# Side-chain replacements in a minibinder against phage repressor protein C

The target is phage repressor protein C with HTH and peptidase S24 domain, from Streptosporangium; the sequence shown may be one domain of it.

Target sequence: MRVRVEGNSMLPALRSGDWLWVRRGAPIRAGDLVVARLPSDPSRLIVKRAVWEADGEWWLESDNQRAPGRRDSWDFGALPPSALVGRVVLRYWPLTFLRAR

Starting binder sequence: QNYSLPILLEQVESLLNQGADPKVSDKKFDKMMEYLKEHIRPFKKKARKEDPGEIDELEKEAEDLFEKYGKTPRGKKLRKEVEKVMKE

Predicted starting complex, target first:
């Protein structure tokens, strides 16, 4: 599954416009980048850092706590497995974005 | 882990709000409180060196939140845990 990063909530690790490869249903460990469904709008996907787990639910955080419109577990609590889409396994630019000098 | 005073106060308020939700288990709430204490410790260490008045301001502003929103059993528990880490 491919997703494109929008916004600045994961700076400096991820920049707006970055392309991610997501492995659906992959095991999650603390420190992983994950894709989850936003609780207030489950049709929307968010990219967050998995910080810790309790009772099978994951506390997820934006890397940039100063980003406008930040929404993470400080706002909606730890998320159940049903809200977790998968683990980010690769960050890349498409090769067509290479610059020549 | 290098959170500013306004962000720490937002985190205290977040735990008070989430503590009122019966869907949050005691185990999860305990984890959230310990996680908050790990944010307060480095703040205090930095403030002692650079601006000790920020420690007093955190205590004052957190006490105001506890007086307004911290009367539940979980709110009282959070207040005690914050007071404990502030005394370290």
């Amino acid at each position: 599954m491919r997703v494109r990063v929008e916004g600045n909530s994961m700076l400096p690790a991820l920049r707006s416009g970055d392309w991610l490869w997501v492995r659906r249903g992959a095991p999650i460990r603390a420190g992983d980048l994950v894709v989850a469904r936003l609780p207030s709008d489950p049709s929307r996907l968010i990219v967050k850092r998995a910080v810790w787990e309790a009772d099978g639910e994951w506390w997820l955080e934006s890397d940039n706590q100063r980003a406008p419109g930040r929404r993470d577990s400080w706002d909606f609590g730890a998320l159940p497995p049903s809200a977790l889409v998968g683990r980010v396994v690769l960050r890349y630019w498409p090769l067509t974005f290479l610059r020549a000098r | 882990q290098n959170y500013s005073l306004p962000i720490l106060l937002e985190q205290v308020e977040s735990l008070l709000n989430q503590g009122a939700d019966p869907k949050v288990s005691d185990k999860k709430f305990d984890k959230m409180m310990e996680y908050l204490k790990e944010h307060i410790r480095p703040f205090k260490k930095k403030a002692r060196k650079e601006d000790p008045g920020e420690i007093d301001e955190l205590e004052k502003e957190a006490e105001d939140l506890f007086e307004k929103y911290g009367k539940t059993p979980r709110g009282k528990k959070l207040r005690k845990e914050v007071e404990k880490v502030m005394k370290e």

All the effects described here are computed from the interfaces of predicted structures, and none has been measured.

## Trial 1: Y35K

With Y35K, the design ranks far worse than the start. Binder Tyr35, on helix 2, lies against target Val51, Trp52, Trp59, Glu61 and Trp74, and hydrogen bonds to Glu61. Lysine could in principle pair with that glutamate, but the prediction finds no reliable placement for the binder. A flexible, charged chain is probably a poor substitute for a ring among three tryptophans.

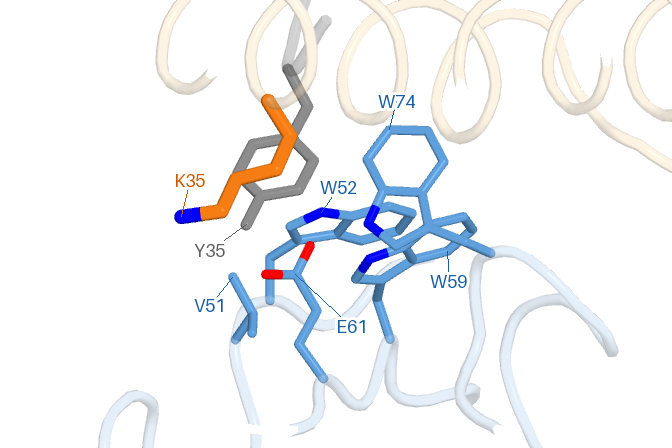
Y35K beside target Val51, Trp52, Trp59, Glu61 and Trp74, with the old side chain gray, the new one orange and target residues blue. Dashes in these pictures mark polar contacts in a single prediction; the description keeps to bonds found in a majority of the models.

## Trial 2: K27Y

K27Y leaves the ranking about where it was, so it is not kept. Binder Lys27, on helix 2, only grazes target Asp55. The tyrosine rests on target Ala54 instead, and neighbouring binder Lys28 picks up target Trp52, but these added contacts bring no evident benefit.

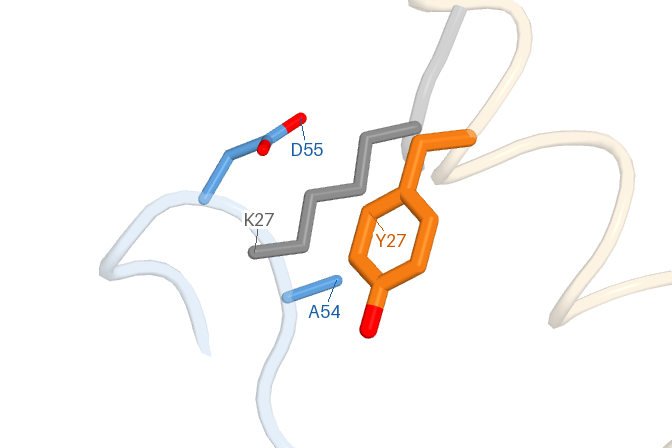
K27Y with target Ala54 and Asp55.

## Trial 3: Y35E

Y35E ranks far worse than the starting design. The ring that met the target's tryptophans is gone again, and the binder has no dependable position. Glutamate would also put a negative charge near target Glu61, where tyrosine made a hydrogen bond. Since both charges fare badly here, loss of the ring is the simpler explanation.

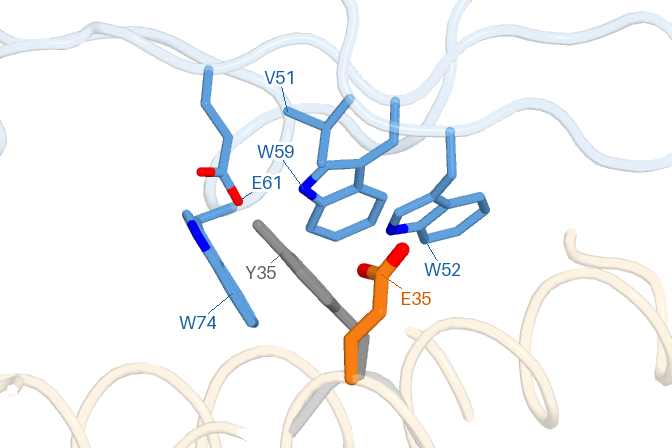
Y35E laid onto the earlier design's pose, with target Val51, Trp52, Trp59, Glu61 and Trp74.

## Trial 4: Q18M and M32G

Together, Q18M and M32G rank far worse than the start. Binder Gln18, on helix 1, hydrogen bonds to the backbone of target Ser73, while binder Met32, on helix 2, sits against target Trp52 and Trp59. Methionine lacks glutamine's amide, and glycine both removes a side chain and tends to loosen a helix. Either could be why the complex is no longer predicted with confidence.

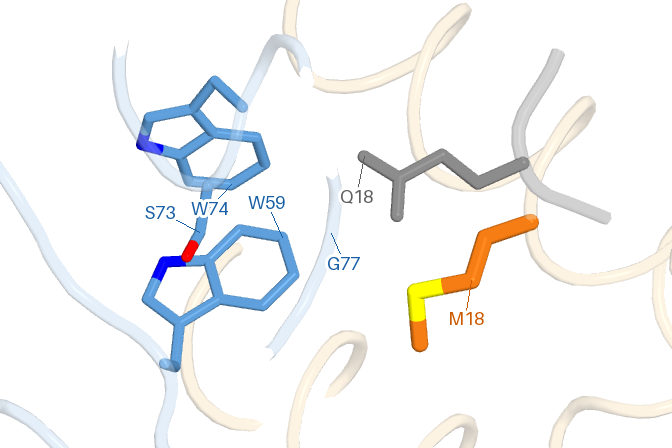
Q18M with target Trp59, Ser73, Trp74 and Gly77.

## Trial 5: K28I

K28I ranks far better and gives the best design so far. Binder Lys28, on helix 2, touches target Ala54 and forms a salt bridge with Glu57. Isoleucine gives up the bridge and nestles among target Trp52, Ala54 and Ala78; elsewhere, binder Ser4 gains a hydrogen bond to target Arg66. A tryptophan and two alanines make a nonpolar patch, and covering it is probably worth more than an ion pair that competes with water.

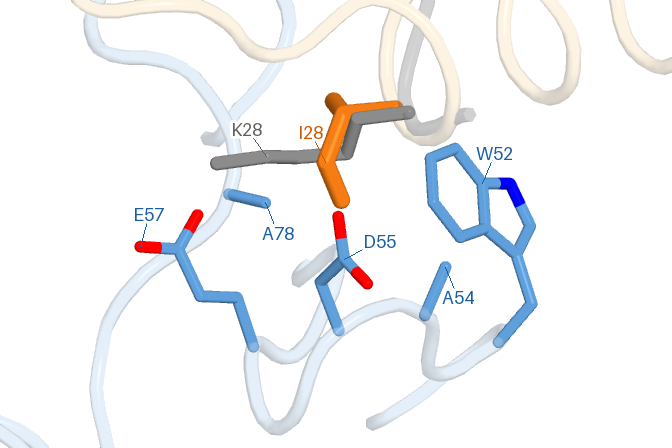
K28I with target Trp52, Ala54, Asp55, Glu57 and Ala78.

## Trial 6: S4T, I7E and I28K

The combination of S4T, I7E and I28K ranks far worse than the best design so far. In the binder's opening loop, Thr4 loses serine's hydrogen bond to target Arg66. On helix 1, Glu7 forms a salt bridge with that arginine where Ile7 simply leaned on it, and the bridge from binder Glu10 to target Arg70 disappears. Binder Lys28 returns to target Glu57 and lets go of Trp52 and Ala78. Undoing the previous replacement is the likeliest cause, though the other two may contribute.

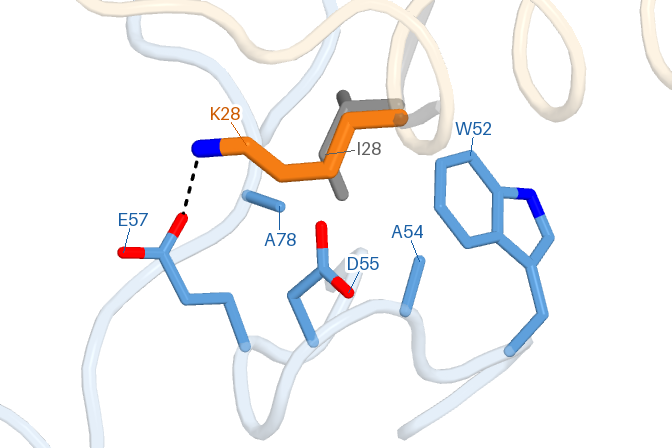
I28K with target Trp52, Ala54, Asp55, Glu57 and Ala78.

## Trial 7: Q11W

Q11W makes the ranking far worse. Binder Gln11, on helix 1, lies against target Trp74. Tryptophan keeps that contact and reaches target Gln65, as binder Ile7 now does too. However, binder Tyr35 loses target Trp59, binder His39 loses target Trp74, and binder Ser4 loses its bond to target Arg66. The bulky ring seems to disturb how helix 2 is seated.

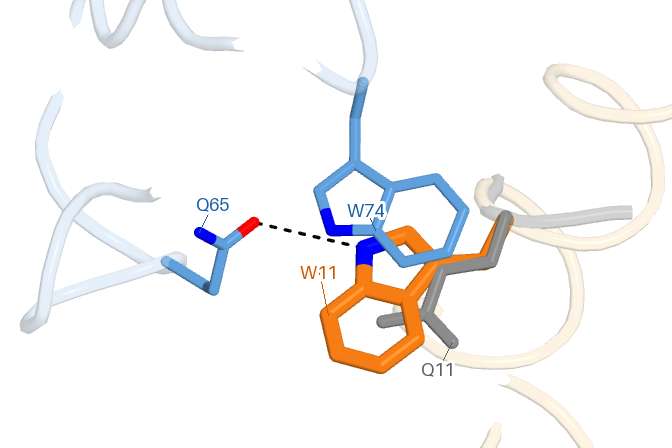
Q11W with target Gln65 and Trp74.

## Trial 8: S14G and M32A

With S14G and M32A the design ranks better, and both are carried forward alongside K28I. Binder Ser14, on helix 1, touches target Trp74 and hydrogen bonds to its backbone, whereas glycine hardly reaches it. Binder Ala32 still meets target Trp52 and Trp59, as methionine did.

Around them, binder Ile7 gains target Gln65, binder Gln18 gains target Trp59, and binder Lys31 bonds to the backbone of target Glu53, although binder Ser4 releases target Arg66. Smaller side chains may let the helices settle closer, but neither replacement can be credited alone.

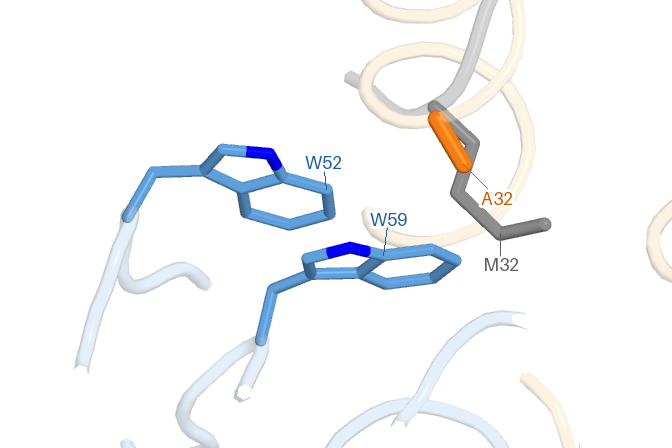
M32A with target Trp52 and Trp59.

## Trial 9: Y35K

In this new background, Y35K again ranks far worse than the best design so far. The binder adopts a different pose, in which Lys35 has no lasting contact with the target. Tyrosine's aromatic packing and its bond to target Glu61 are both lost, which suggests that they help set the binder's orientation.

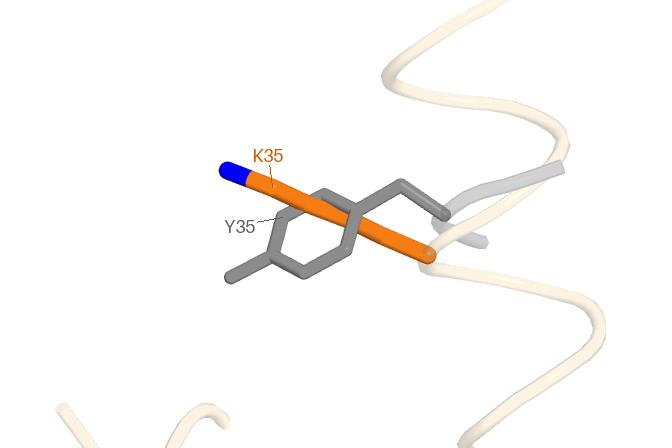
Y35K with the old binder laid onto the new pose, and no target residue near enough to draw.

## Trial 10: S4T and I7V

S4T with I7V ranks about level, and the pair is not kept. Binder Thr4 rests on target Arg66, where serine had no consistent partner, and binder Val7 meets target Gln65 just as isoleucine did. The extra contact from the loop appears to count for little.

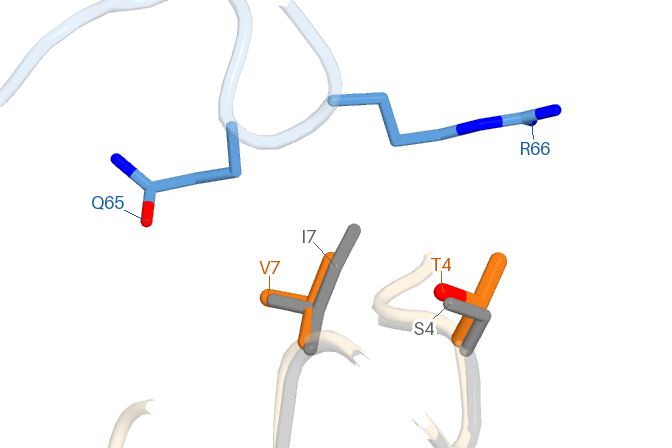
I7V and S4T with target Gln65 and Arg66.

## Trial 11: I7V and L36D

Pairing I7V with L36D gives a far worse ranking. Beforehand, binder Ile7 touches target Gln65, and binder Leu36, on helix 2, touches target Trp74; afterwards, the binder cannot be placed reliably. Valine was tolerated in the previous trial, so suspicion falls on aspartate, whose charge would be costly to bury against an indole ring.

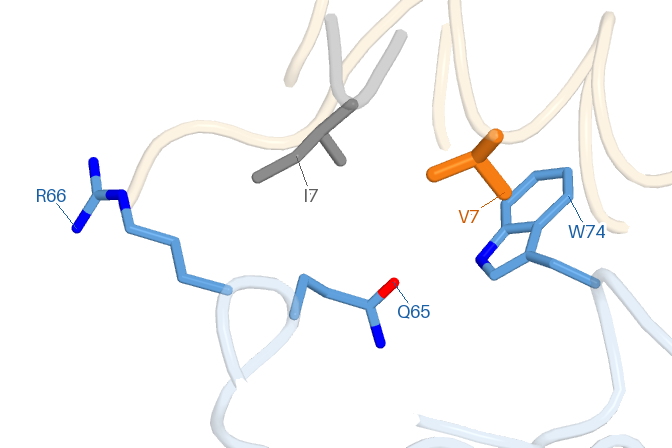
I7V, with the variant laid onto the earlier design's pose, beside target Gln65, Arg66 and Trp74.

## Trial 12: I7V

Alone, I7V makes no real difference to the ranking and is not adopted. Valine is one carbon smaller than isoleucine and keeps the contact with target Gln65. This strengthens the case that L36D did the damage in trial 11.

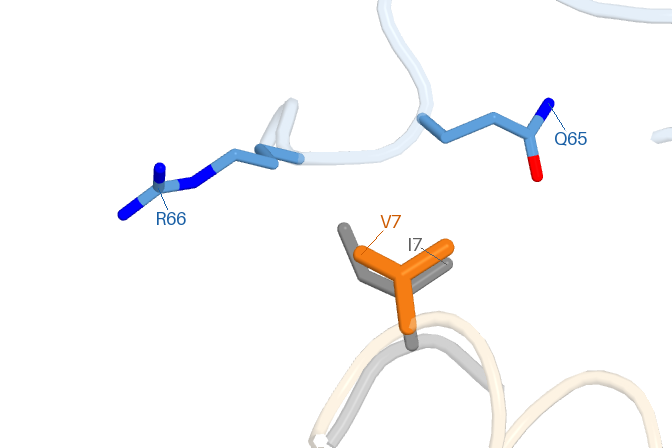
I7V with target Gln65 and Arg66.

## Trial 13: I7V, Y35K and K60D

The design with I7V, Y35K and K60D ranks about the same as the best design so far, which stays in place. Binder Val7 keeps target Gln65, and binder position 60, on helix 3, has no stable target contact before or after. Of tyrosine's partners, Lys35 retains only target Trp52. Binder Ile28 gains target Trp59, while binder Lys31 loses its bond to target Glu53. These contacts do not explain why Y35K is tolerated here when it twice ranks far worse alone.

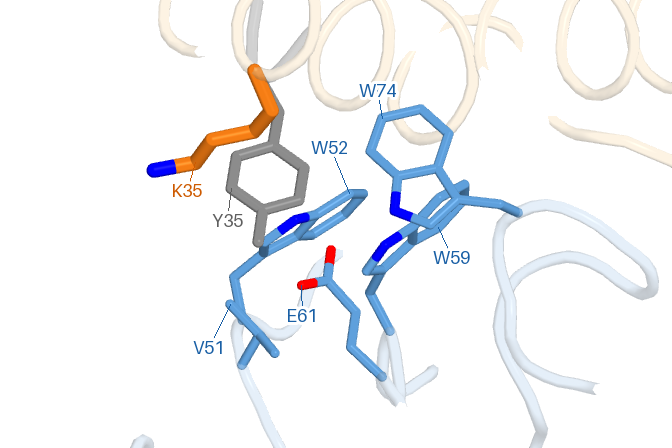
Y35K with target Val51, Trp52, Trp59, Glu61 and Trp74.

## Trial 14: E63K

The ranking is essentially unchanged by E63K, which is not kept. Neither glutamate nor lysine at this position on binder helix 3 engages the target consistently, so the charge reversal presumably has little to act on.

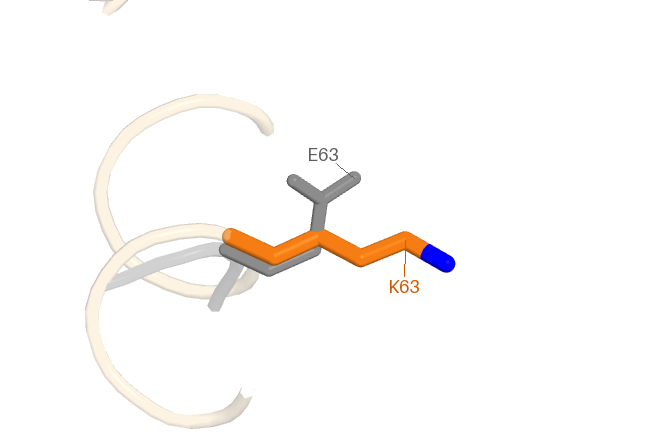
E63K, with no target residue near enough to draw.

## Trial 15: I7V, D21N and E61K

I7V, D21N and E61K together rank better, and all three are carried forward. Binder Val7 stays on target Gln65, to which binder Gln11 now hydrogen bonds. Binder positions 21, in a loop, and 61, on helix 3, have no persistent target contact in either form. Their replacements make the binder more positive, which might suit a site rich in acidic residues, although E63K brought no such benefit. I7V alone was neutral, and the contacts leave the source of the gain unresolved.

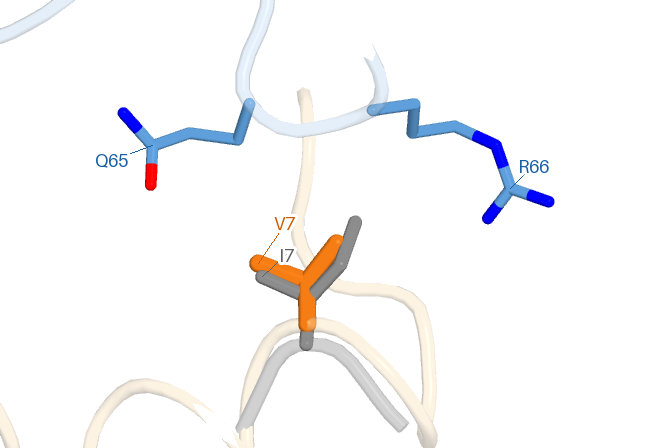
I7V beside target Gln65 and Arg66.

## Trial 16: N2S, Q18V and A32V

Adding N2S, Q18V and A32V makes the design rank far worse. In the binder's opening loop, Asn2 bonds to the backbone of target Asp63 and touches Gln65; serine does neither. Binder Gln18 lies on target Trp59 and bonds to the backbones of Ser73 and Trp74, whereas valine, with no polar side-chain group, touches only Gly77.

Binder Val32 adds target Trp74 to alanine's contacts, but binder Leu15 loses that same tryptophan, binder Ile28 loses target Trp52, and binder Gln11 loses its bond to target Gln65. Lost hydrogen bonds and crowding by the branched Val32 are both plausible causes.

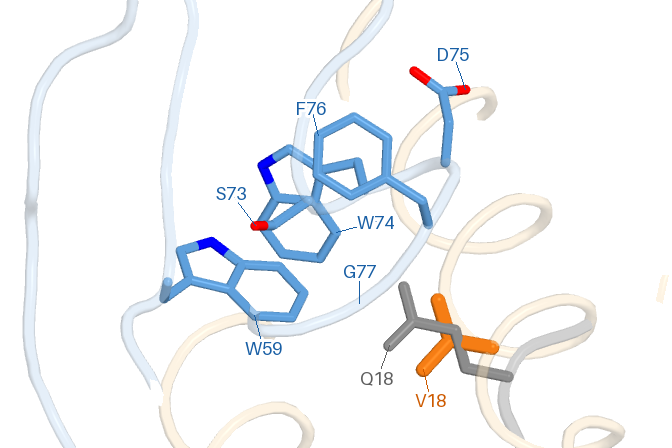
Q18V with target Trp59, Ser73, Trp74, Asp75, Phe76 and Gly77.

## Trial 17: Q11G and K27T

Q11G with K27T ranks on a par with the best design so far and is not kept. Binder Gly11 loses the bond to target Gln65 and only brushes Trp74, but binder Tyr3 now lies against that tryptophan and hydrogen bonds to it. Binder Thr27 still touches target Asp55, without lysine's salt bridge or its contact with Ala54. Binder Val7, Lys31 and His39 also lose their links to target Gln65, Glu53 and Trp74, respectively. Tyr3 may be making up for some of these losses.

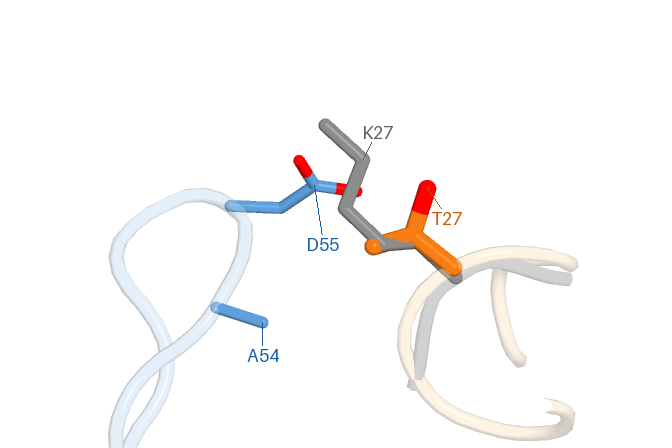
K27T with target Ala54 and Asp55.

## The design with I7V, S14G, D21N, K28I, M32A and E61K

The best design overall comes from trial 15. It ranks far better than the start, and its interface is predicted with confidence.

Final binder sequence: QNYSLPVLLEQVEGLLNQGANPKVSDKIFDKAMEYLKEHIRPFKKKARKEDPGEIDELEKKAEDLFEKYGKTPRGKKLRKEVEKVMKE

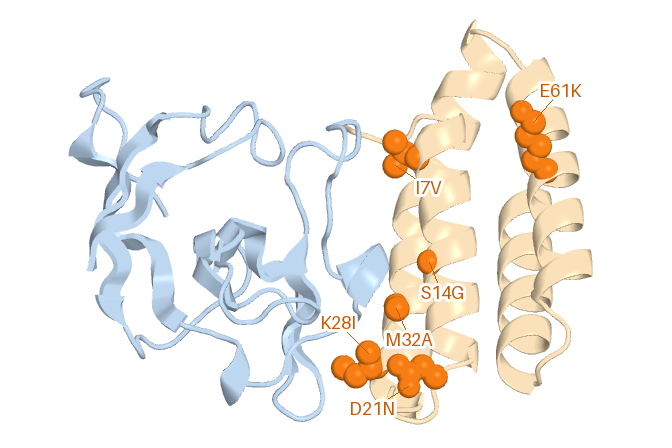
The whole final complex, with the target pale blue, the binder pale orange and side chains that differ from the start as orange spheres.

The predictions favor a binder that covers target Trp52, Trp59 and Trp74 with well-fitted, mostly nonpolar side chains. On binder helix 2, that means isoleucine at 28, the only replacement to improve the ranking alone, tyrosine at 35 with its hydrogen bond to target Glu61, and leucine at 36. Alanine suffices at 32, at least alongside glycine at 14, and binder Leu15 and His39 add to the packing on target Trp74.

Around this core, the favored design uses the amides of binder Asn2 and Gln18 to bond to the target's backbone, and that of Gln11 to reach target Gln65. Binder Glu10 and Lys27 pair with target Arg70 and Asp55, though Lys27 and Gln11 can be replaced together at little apparent cost.

The predictions generally disfavor charge at binder positions 28, 35 and 36, with one unexplained exception for Lys35. They also disfavor tryptophan at 11, and both combinations that remove Gln18 while placing glycine or valine at 32. A new contact is no reason to expect tighter binding if it costs the packing on the target's tryptophans.